The target is a bacterial type II toxin-antitoxin system toxin of the RelE/ParE family.

Target sequence: MEFIEFSHFAKNLSLLGDDDEYLDLQLHLMERPESGAVIPGSGGLRKLRWAGSGRGKRGGLRLIYYYVTAEGQILLLHLYAKNEMEDLDSQMTRQLKQLVTEHLV

Starting antibody Fv, numbered sequentially along each chain: VH: QVQLVQSGAEVKKTGSSVKVSCKASGYNSTNLVYHWVRQAPGQALEWMGHFVPQYDKAKYNDKFKGRVTLTVDRSMSTAYMELSSLRSEDTAMYYCKTTLGMLDYWGQGTMVTVSS VL: DIVMTQSPDSLAVSLGERATINCKSSQSLSGYVEDKDDLTWYQQKPGQPPKLLIYWASKRASGVPDRFSGSGSGTDFTLTISSLQAEDVAVYYCQNYNPGGLTFGQGTKVEIK

Modelled complex:
Amino acid sequence: MEFIEFSHFAKNLSLLGDDDEYLDLQLHLMERPESGAVIPGSGGLRKLRWAGSGRGKRGGLRLIYYYVTAEGQILLLHLYAKNEMEDLDSQMTRQLKQLVTEHLV
Amino acid sequence: QVQLVQSGAEVKKTGSSVKVSCKASGYNSTNLVYHWVRQAPGQALEWMGHFVPQYDKAKYNDKFKGRVTLTVDRSMSTAYMELSSLRSEDTAMYYCKTTLGMLDYWGQGTMVTVSS
Amino acid sequence: DIVMTQSPDSLAVSLGERATINCKSSQSLSGYVEDKDDLTWYQQKPGQPPKLLIYWASKRASGVPDRFSGSGSGTDFTLTISSLQAEDVAVYYCQNYNPGGLTFGQGTKVEIK
């Protein structure tokens, strides 16, 4: 599985805390690439509600990603904490959809 | 439509080693996580470990305490499980498996019989 | 480490009757993804590799008949076969995935009474 980090994800990667947590997230997506729910009207963006690998912390993370099934790629589009945003707004959704479109061309 | 084809049955003596192969086809094997699961006759399934070719990294069930070595030949799309210092209780069917999306793929199994 | 315990070890049910298999985990299975239990049910017939029935505790895999259903959350899970058929005679396993590996229950053998 190839993971491609986009700017909104990369800027917030420290929210995962350490490299072991990021590795656990990657391993999860390798085994369960379709575990995130498809966001309606987004052209296939998925939202994963990441609770963590064993810390038991409240206020989980939200990952927005796109799974490119034909190429075995995961586009890591956005990462944010639950308390920052309930759902993506339509402007952000449009921006992330555009990034996916440009990547697939 | 990943296919996993395993090597043939093995008969081994105690104290020797066995190496089971698992060839993947129908998808890019470097994107898969390979699990190895064994099942002694009439017994439950037992996870042995996994190998992640992308990171060249294995994880093992501690029960096997360094007797298991998992590798992947990326050019041949083939995963390998080697079990050393064989005992009679290692007699089992050995499976490779992987998951892609909601689809679950198992090899046909390799019977390994260990006799003194 | 997570321990998966199934009950009963074996079960005899008349054709057309309901079969119920329980799986209990030593820890909550909802720890990695919020509101998602990574609990899988497998069916295994003699001489065959396991076949996926249920994933995410309650989602039927493609091609699995409607008589199979999964339920439960946290530590307590159930596989139900609403009307047992002859082809359902098999051993059933619950399984959890986490980054630490796969954990299987000990299996439940289902037979015709």

None of these binders was made or tested, so every structure and binding effect below is a prediction.

## Mutant 1: VH V33D/G101K and VL Y32H

VH V33, in CDR-H1, packed on target M30 and E31, while VH G101, in CDR-H3, grazed target E31, P33 and E34. VL Y32, in CDR-L1, made a backbone hydrogen bond with target A51 and rested on G52 and S53. With all three replaced, the mutant was predicted to bind about as strongly as the parent sequence, which was kept.

The pose shifted. VH D33 packed on target L27 but put its negative charge near E31, and VH K101 made a backbone hydrogen bond with target M30. VL H32 kept the backbone bond and touched target D24, W50 and S53. VH N31 and H35 lost their hydrogen bonds to the target as contacts formed elsewhere, so gains and losses may have cancelled.

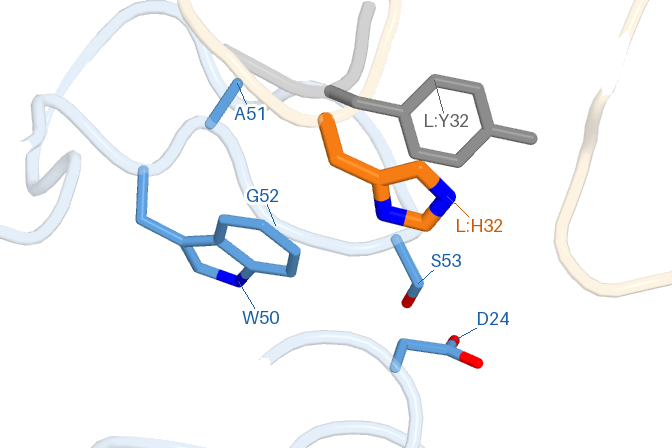
VL Y32H near target D24, W50, A51, G52 and S53, with the old side chain in gray, the new one in orange and the target's residues in blue. Here and below, any dashes link polar atoms that lie close in one sampled model; the text follows the consensus of the predictions, so the two can differ.

## Mutant 2: VH M102F

VH M102, in CDR-H3, only brushed target E34. The modelled interface with phenylalanine was better, and this mutant became the parent sequence.

VH F102 packed on target R32, E34 and S35, and VH G101 gained a backbone hydrogen bond with target E31, although VL Y97 lost its contact there. A rigid, flat ring probably covered this target loop better than a flexible methionine.

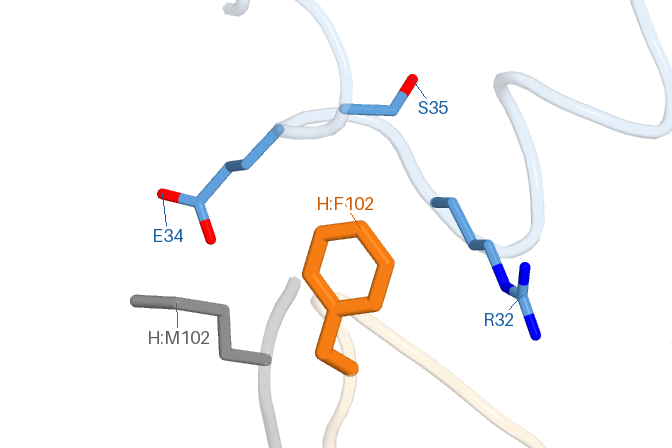
VH M102F beside target R32, E34 and S35.

## Mutant 3: VH Y55F

VH Y55, in CDR-H2, packed on target L23 and hydrogen-bonded to Q26. Modelling the replacement suggested essentially unchanged binding, and the parent sequence stayed.

Without the hydroxyl, the ring packed along the target helix at L23, Q26, L27 and M30. Wider packing on this largely nonpolar patch apparently made up for the lost hydrogen bond.

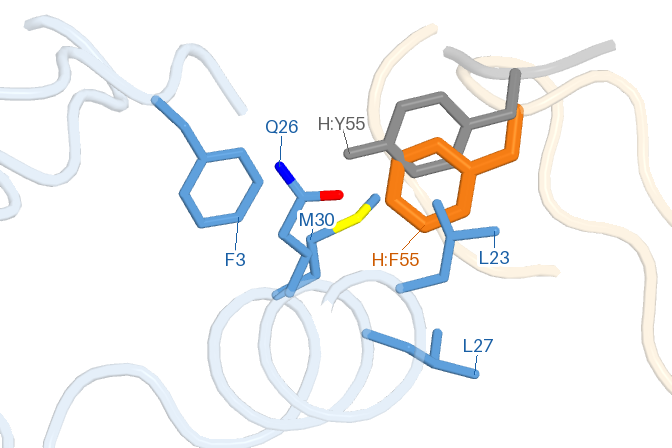
VH Y55F with target F3, L23, Q26, L27 and M30.

## Mutant 4: VH L100P/G101Y and VL Y32H

VH L100 packed on target P33, and VH G101 made its backbone bond with target E31. VL Y32 was bonded to the backbone of target A51 and lay against D24, W50, G52 and S53. The replacements were predicted to strongly disfavor complex formation and were dropped.

No reliable pose emerged. Since VL Y32H had been tolerated in mutant 1, suspicion falls on CDR-H3, where a proline followed by a bulky tyrosine could have distorted the loop. Neither was tried alone.

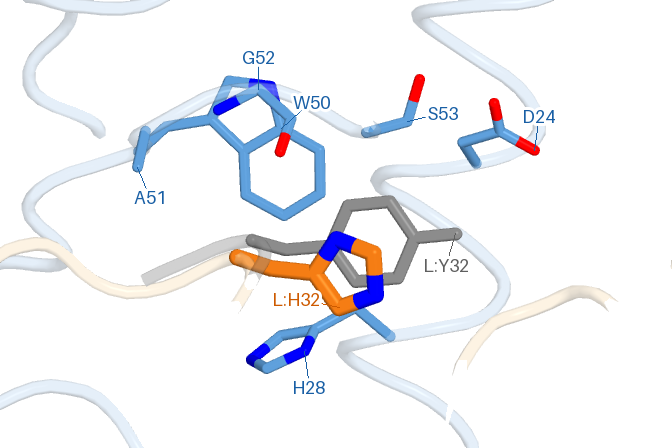
VL Y32H with target D24, H28, W50, A51, G52 and S53.

## Mutant 5: VH V33S and VL V33I/D38N

VH V33 sat on target M30 and E31. In CDR-L1, VL V33 packed on target L48, and VL D38 formed a salt bridge with target R32. This mutant was predicted to bind far less strongly than the parent sequence and was discarded.

The complex could not be modelled with confidence. Serine offers less nonpolar surface, isoleucine needs more room and asparagine lacks the charge for a salt bridge, so any of them could have contributed.

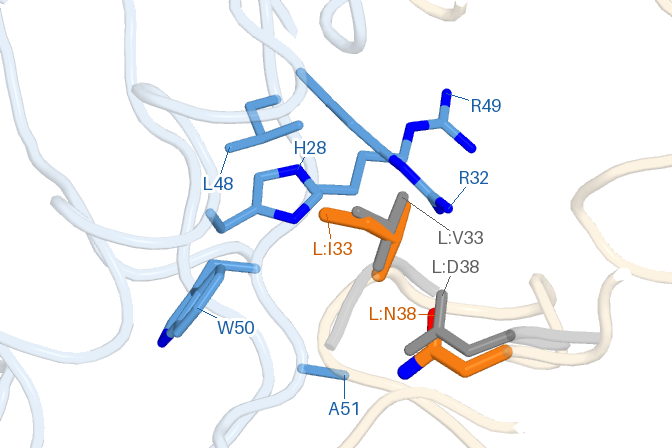
VL V33I/D38N with target H28, R32, L48, R49, W50 and A51.

## Mutant 6: VL E34S

VL E34, in CDR-L1, paired backbone to backbone with target R49, packed on R49 and A51, and formed a salt bridge with R62. The predicted interface with serine was far worse, so glutamate stayed.

This one replacement left the binder without a dependable pose. Serine is short and neutral, which suggests that a negative charge reaching the arginines on the target's strands helped anchor the loop.

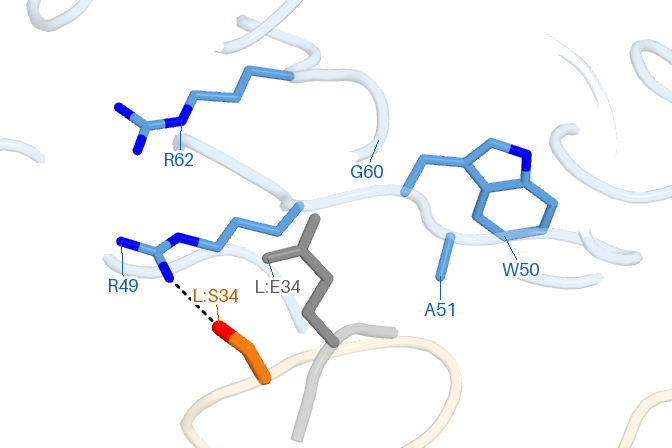
VL E34S with target R49, W50, A51, G60 and R62.

## Mutant 7: VH L100I/F102W and VL W56E

VH L100 touched target P33, and VH F102 covered target R32, E34 and S35. VL W56, in CDR-L2, packed on target S35. Modelling suggested roughly unchanged binding, and the parent sequence was retained.

VH I100 only grazed target E31 and Y67, VH W102 packed on target R32 alone, and VL E56 found no lasting partner. VL Y97 picked up target R32, but the contacts do not really explain why the losses cost so little.

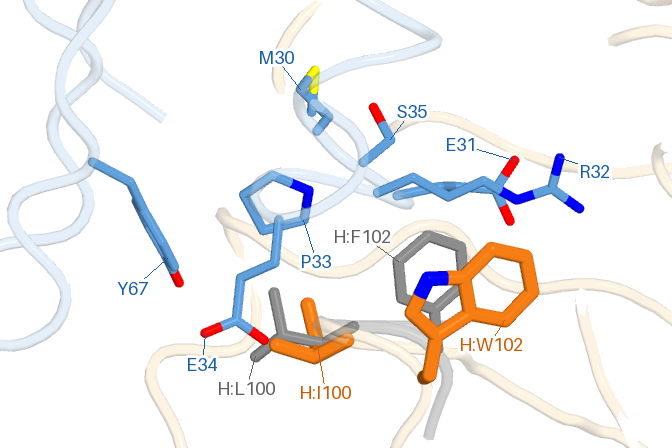
VH L100I/F102W with target M30, E31, R32, P33, E34, S35 and Y67.

## Mutant 8: VL D38L

VL D38 formed the salt bridge with target R32. Leucine was predicted to disfavor complex formation and was not kept.

VL L38 made no stable contact with the target. The likely cost was a charge pair given up with no nonpolar packing in return.

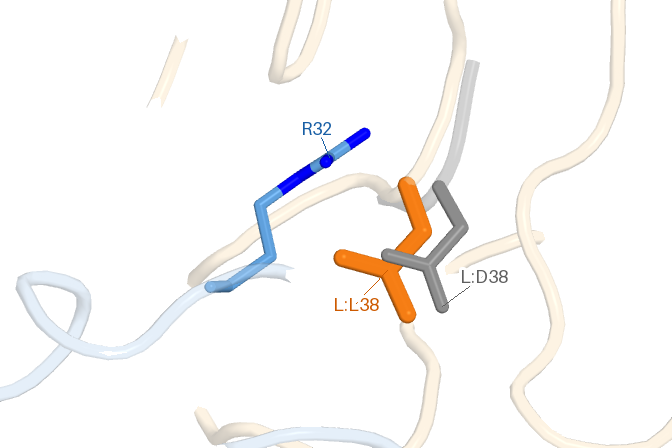
VL D38L and target R32.

## Mutant 9: VH V33I and VL G31L/E34D

VH V33 packed on target M30 and E31, and VL G31 skimmed target A51 and G52. VL E34 held target R49, A51 and R62. The mutant was predicted to bind less strongly than the parent sequence and was set aside.

VH I33 packed on target L27 and M30, while VL L31 remained marginal. VL D34 still touched target R49 but lost both the backbone bond and the R62 salt bridge. Aspartate may simply be too short, although the other replacements and some rearranged CDR-H3 contacts cloud that reading.

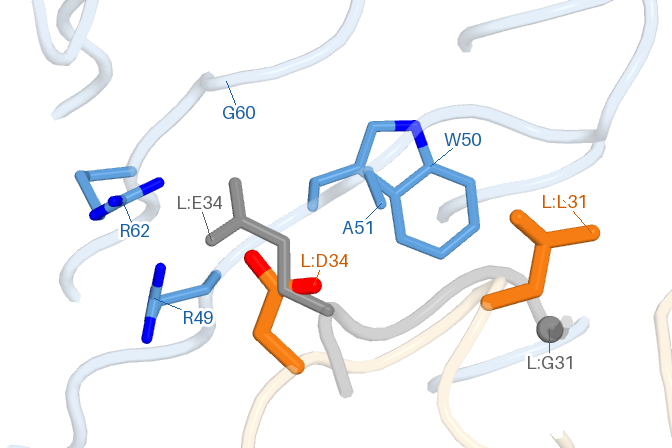
VL G31L/E34D with target R49, W50, A51, G60 and R62.

## Mutant 10: VH V33I and VL P99Y/G100R

VH V33 again started on target M30 and E31. In CDR-L3, VL P99 hardly reached target S53, and VL G100 had no consistent contact. The computed interface was better than that of the parent sequence, and all three replacements were carried forward.

VH I33 spanned target L27, M30 and E31. VL Y99 packed on target L27, H28 and E31 and hydrogen-bonded to H28, while VL R100 formed a salt bridge with target D24. Together they covered more of the helix, which probably outweighed the loss of the bridge between VL D38 and target R32. Their individual shares are unknown.

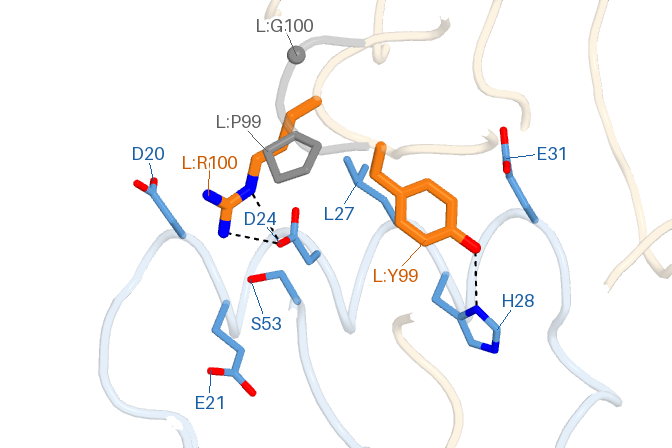
VL P99Y/G100R with target D20, E21, D24, L27, H28, E31 and S53, with the old binder laid onto the new pose.

## Mutant 11: VL Y32L

VL Y32 packed on target D24, W50 and S53 and made backbone bonds with A51 and G52. Modelling leucine here suggested about the same binding, so tyrosine stayed.

VL L32 kept both backbone bonds and packed on target W50 and G52. As with the earlier histidine, this hints that the backbone mattered more than the exact side chain.

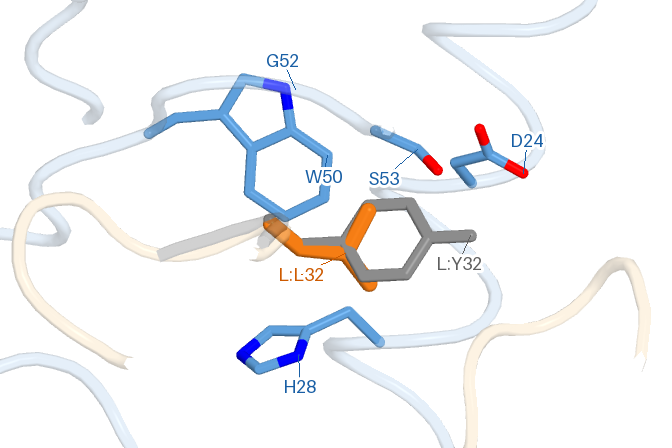
VL Y32L with target D24, H28, W50, G52 and S53.

## Mutant 12: VL G31V

VL G31 lay at the edge of target A51 and G52, scarcely touching them. Valine was predicted to strongly disfavor complex formation and was rejected.

VL V31 made no lasting contact, and the pose moved. Some VL contacts formed, but VH I33, Q54 and G101 lost their links to target L27, M1 and E31, respectively. Glycine may permit a CDR-L1 shape that larger residues resist, which would also fit the leucine in mutant 9.

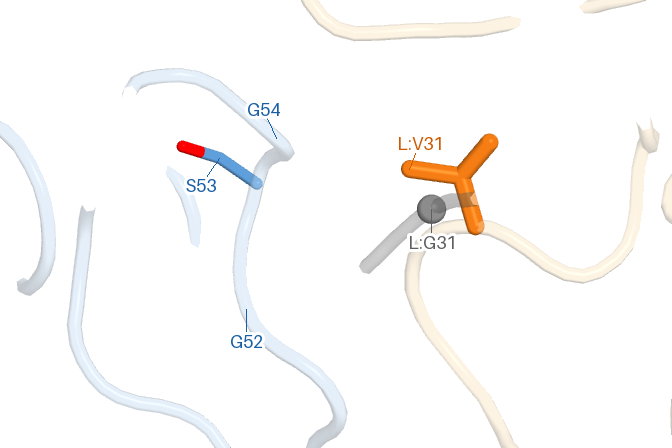
VL G31V with target G52, S53 and G54.

## Mutant 13: VH Y55F/T99V/G101N

VH Y55 packed on target L23 and hydrogen-bonded to Q26. In CDR-H3, VH T99 barely reached target E31, and VH G101 bonded to that residue's backbone. The mutant was predicted to bind more strongly and became the parent sequence.

VH F55 packed on target F3, L23, Q26, L27 and M30, and VH V99 on target E31, which VL Y99 no longer touched. VH N101 kept the backbone bond, added hydrogen bonds to target R32 and the E34 backbone, and packed on P33 and E34. A small polar amide suits such a loop. Because VH Y55F alone had been neutral in an earlier parent sequence, the CDR-H3 pair is a plausible but unproven source of the gain.

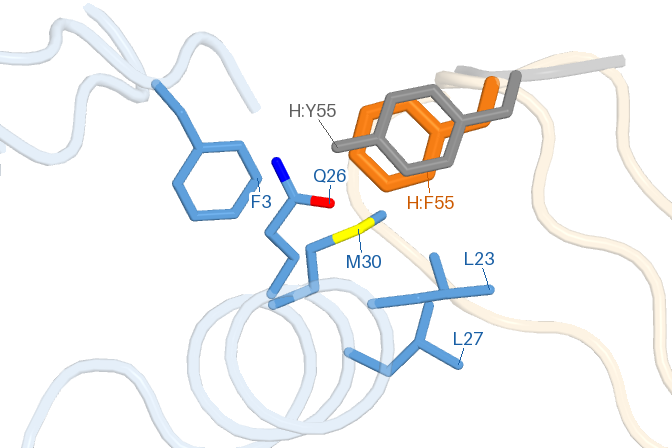
VH Y55F against target F3, L23, Q26, L27 and M30.

## Mutant 14: VH T30N

VH T30, in CDR-H1, made only glancing contact with target M1 and M30. The predicted interface with asparagine was about equal to that of the parent sequence, which was kept.

VH N30 was just as peripheral, which probably explains the small effect. Elsewhere, VL R100 gained a contact with target R55.

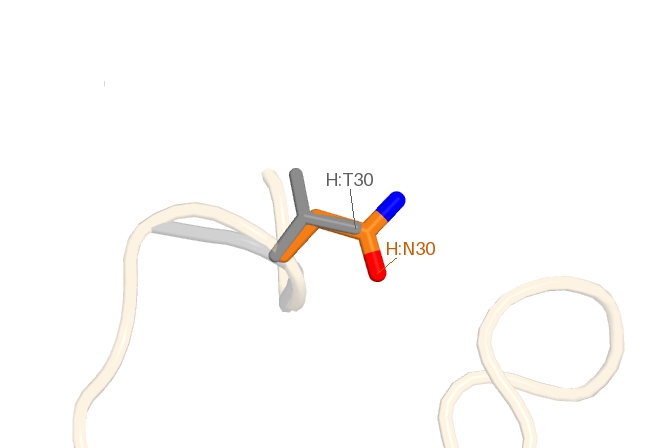
VH T30N, with no target residue close enough to be drawn.

## Mutant 15: VH N31T

VH N31 packed on target M1 and hydrogen-bonded to its backbone. Modelling threonine suggested little change in binding, and the replacement was not adopted.

VH T31 kept the packing without the hydrogen bond, so that bond at the end of the target chain seems to have added little.

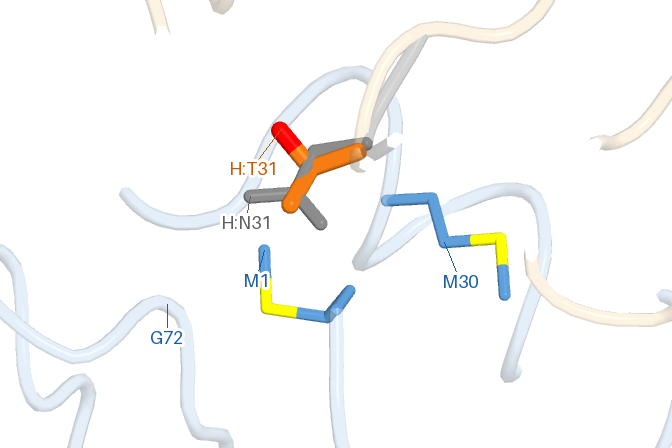
VH N31T with target M1, M30 and G72.

## What the target wants from a binder

The best design was mutant 13, which carried VH V33I/Y55F/T99V/G101N/M102F and VL P99Y/G100R. It had a confidently modelled interface and was predicted to bind far better than the starting antibody.

Final sequence: VH: QVQLVQSGAEVKKTGSSVKVSCKASGYNSTNLIYHWVRQAPGQALEWMGHFVPQFDKAKYNDKFKGRVTLTVDRSMSTAYMELSSLRSEDTAMYYCKTVLNFLDYWGQGTMVTVSS VL: DIVMTQSPDSLAVSLGERATINCKSSQSLSGYVEDKDDLTWYQQKPGQPPKLLIYWASKRASGVPDRFSGSGSGTDFTLTISSLQAEDVAVYYCQNYNYRGLTFGQGTKVEIK

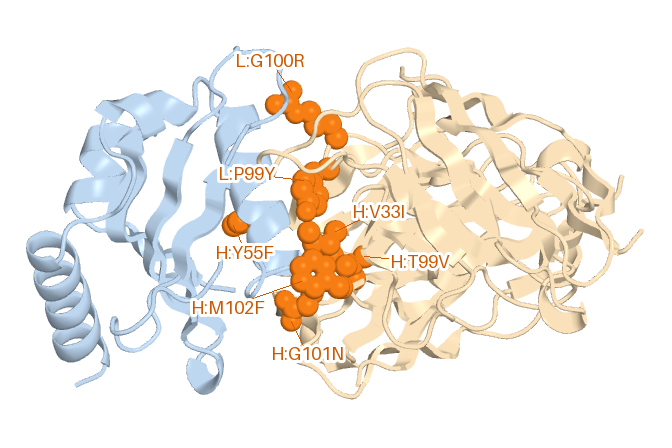
The whole final complex, with the target in pale blue, the binder in pale orange and the side chains that differ from the start as orange spheres.

The predictions favor broad coverage of the target helix from D20 to E31. Its nonpolar patch at L23, L27 and M30 suits VH I33, V52 and an aromatic ring at VH 55. The favored combination also places tyrosine at VL 99 against target H28 and arginine at VL 100 against target E21 and D24. Target E31 takes hydrogen bonds from VH H35 and VL Y97 and packing from VH V99. Along the following loop, the predictions favor an aromatic at VH 102 and, as part of a set, asparagine at VH 101.

On the target's strands, they favor a full-length glutamate at VL 34, which finally bridged to target R49, R62 and K82. The neighboring backbone bonds from VL 32 matter in their own right, it seems, since that side chain could vary, as could VH 30 and 31. The models argue against shortening or neutralizing VL E34, replacing VL G31, putting leucine at VL 38, or bringing proline and tyrosine together into VH 100 and 101.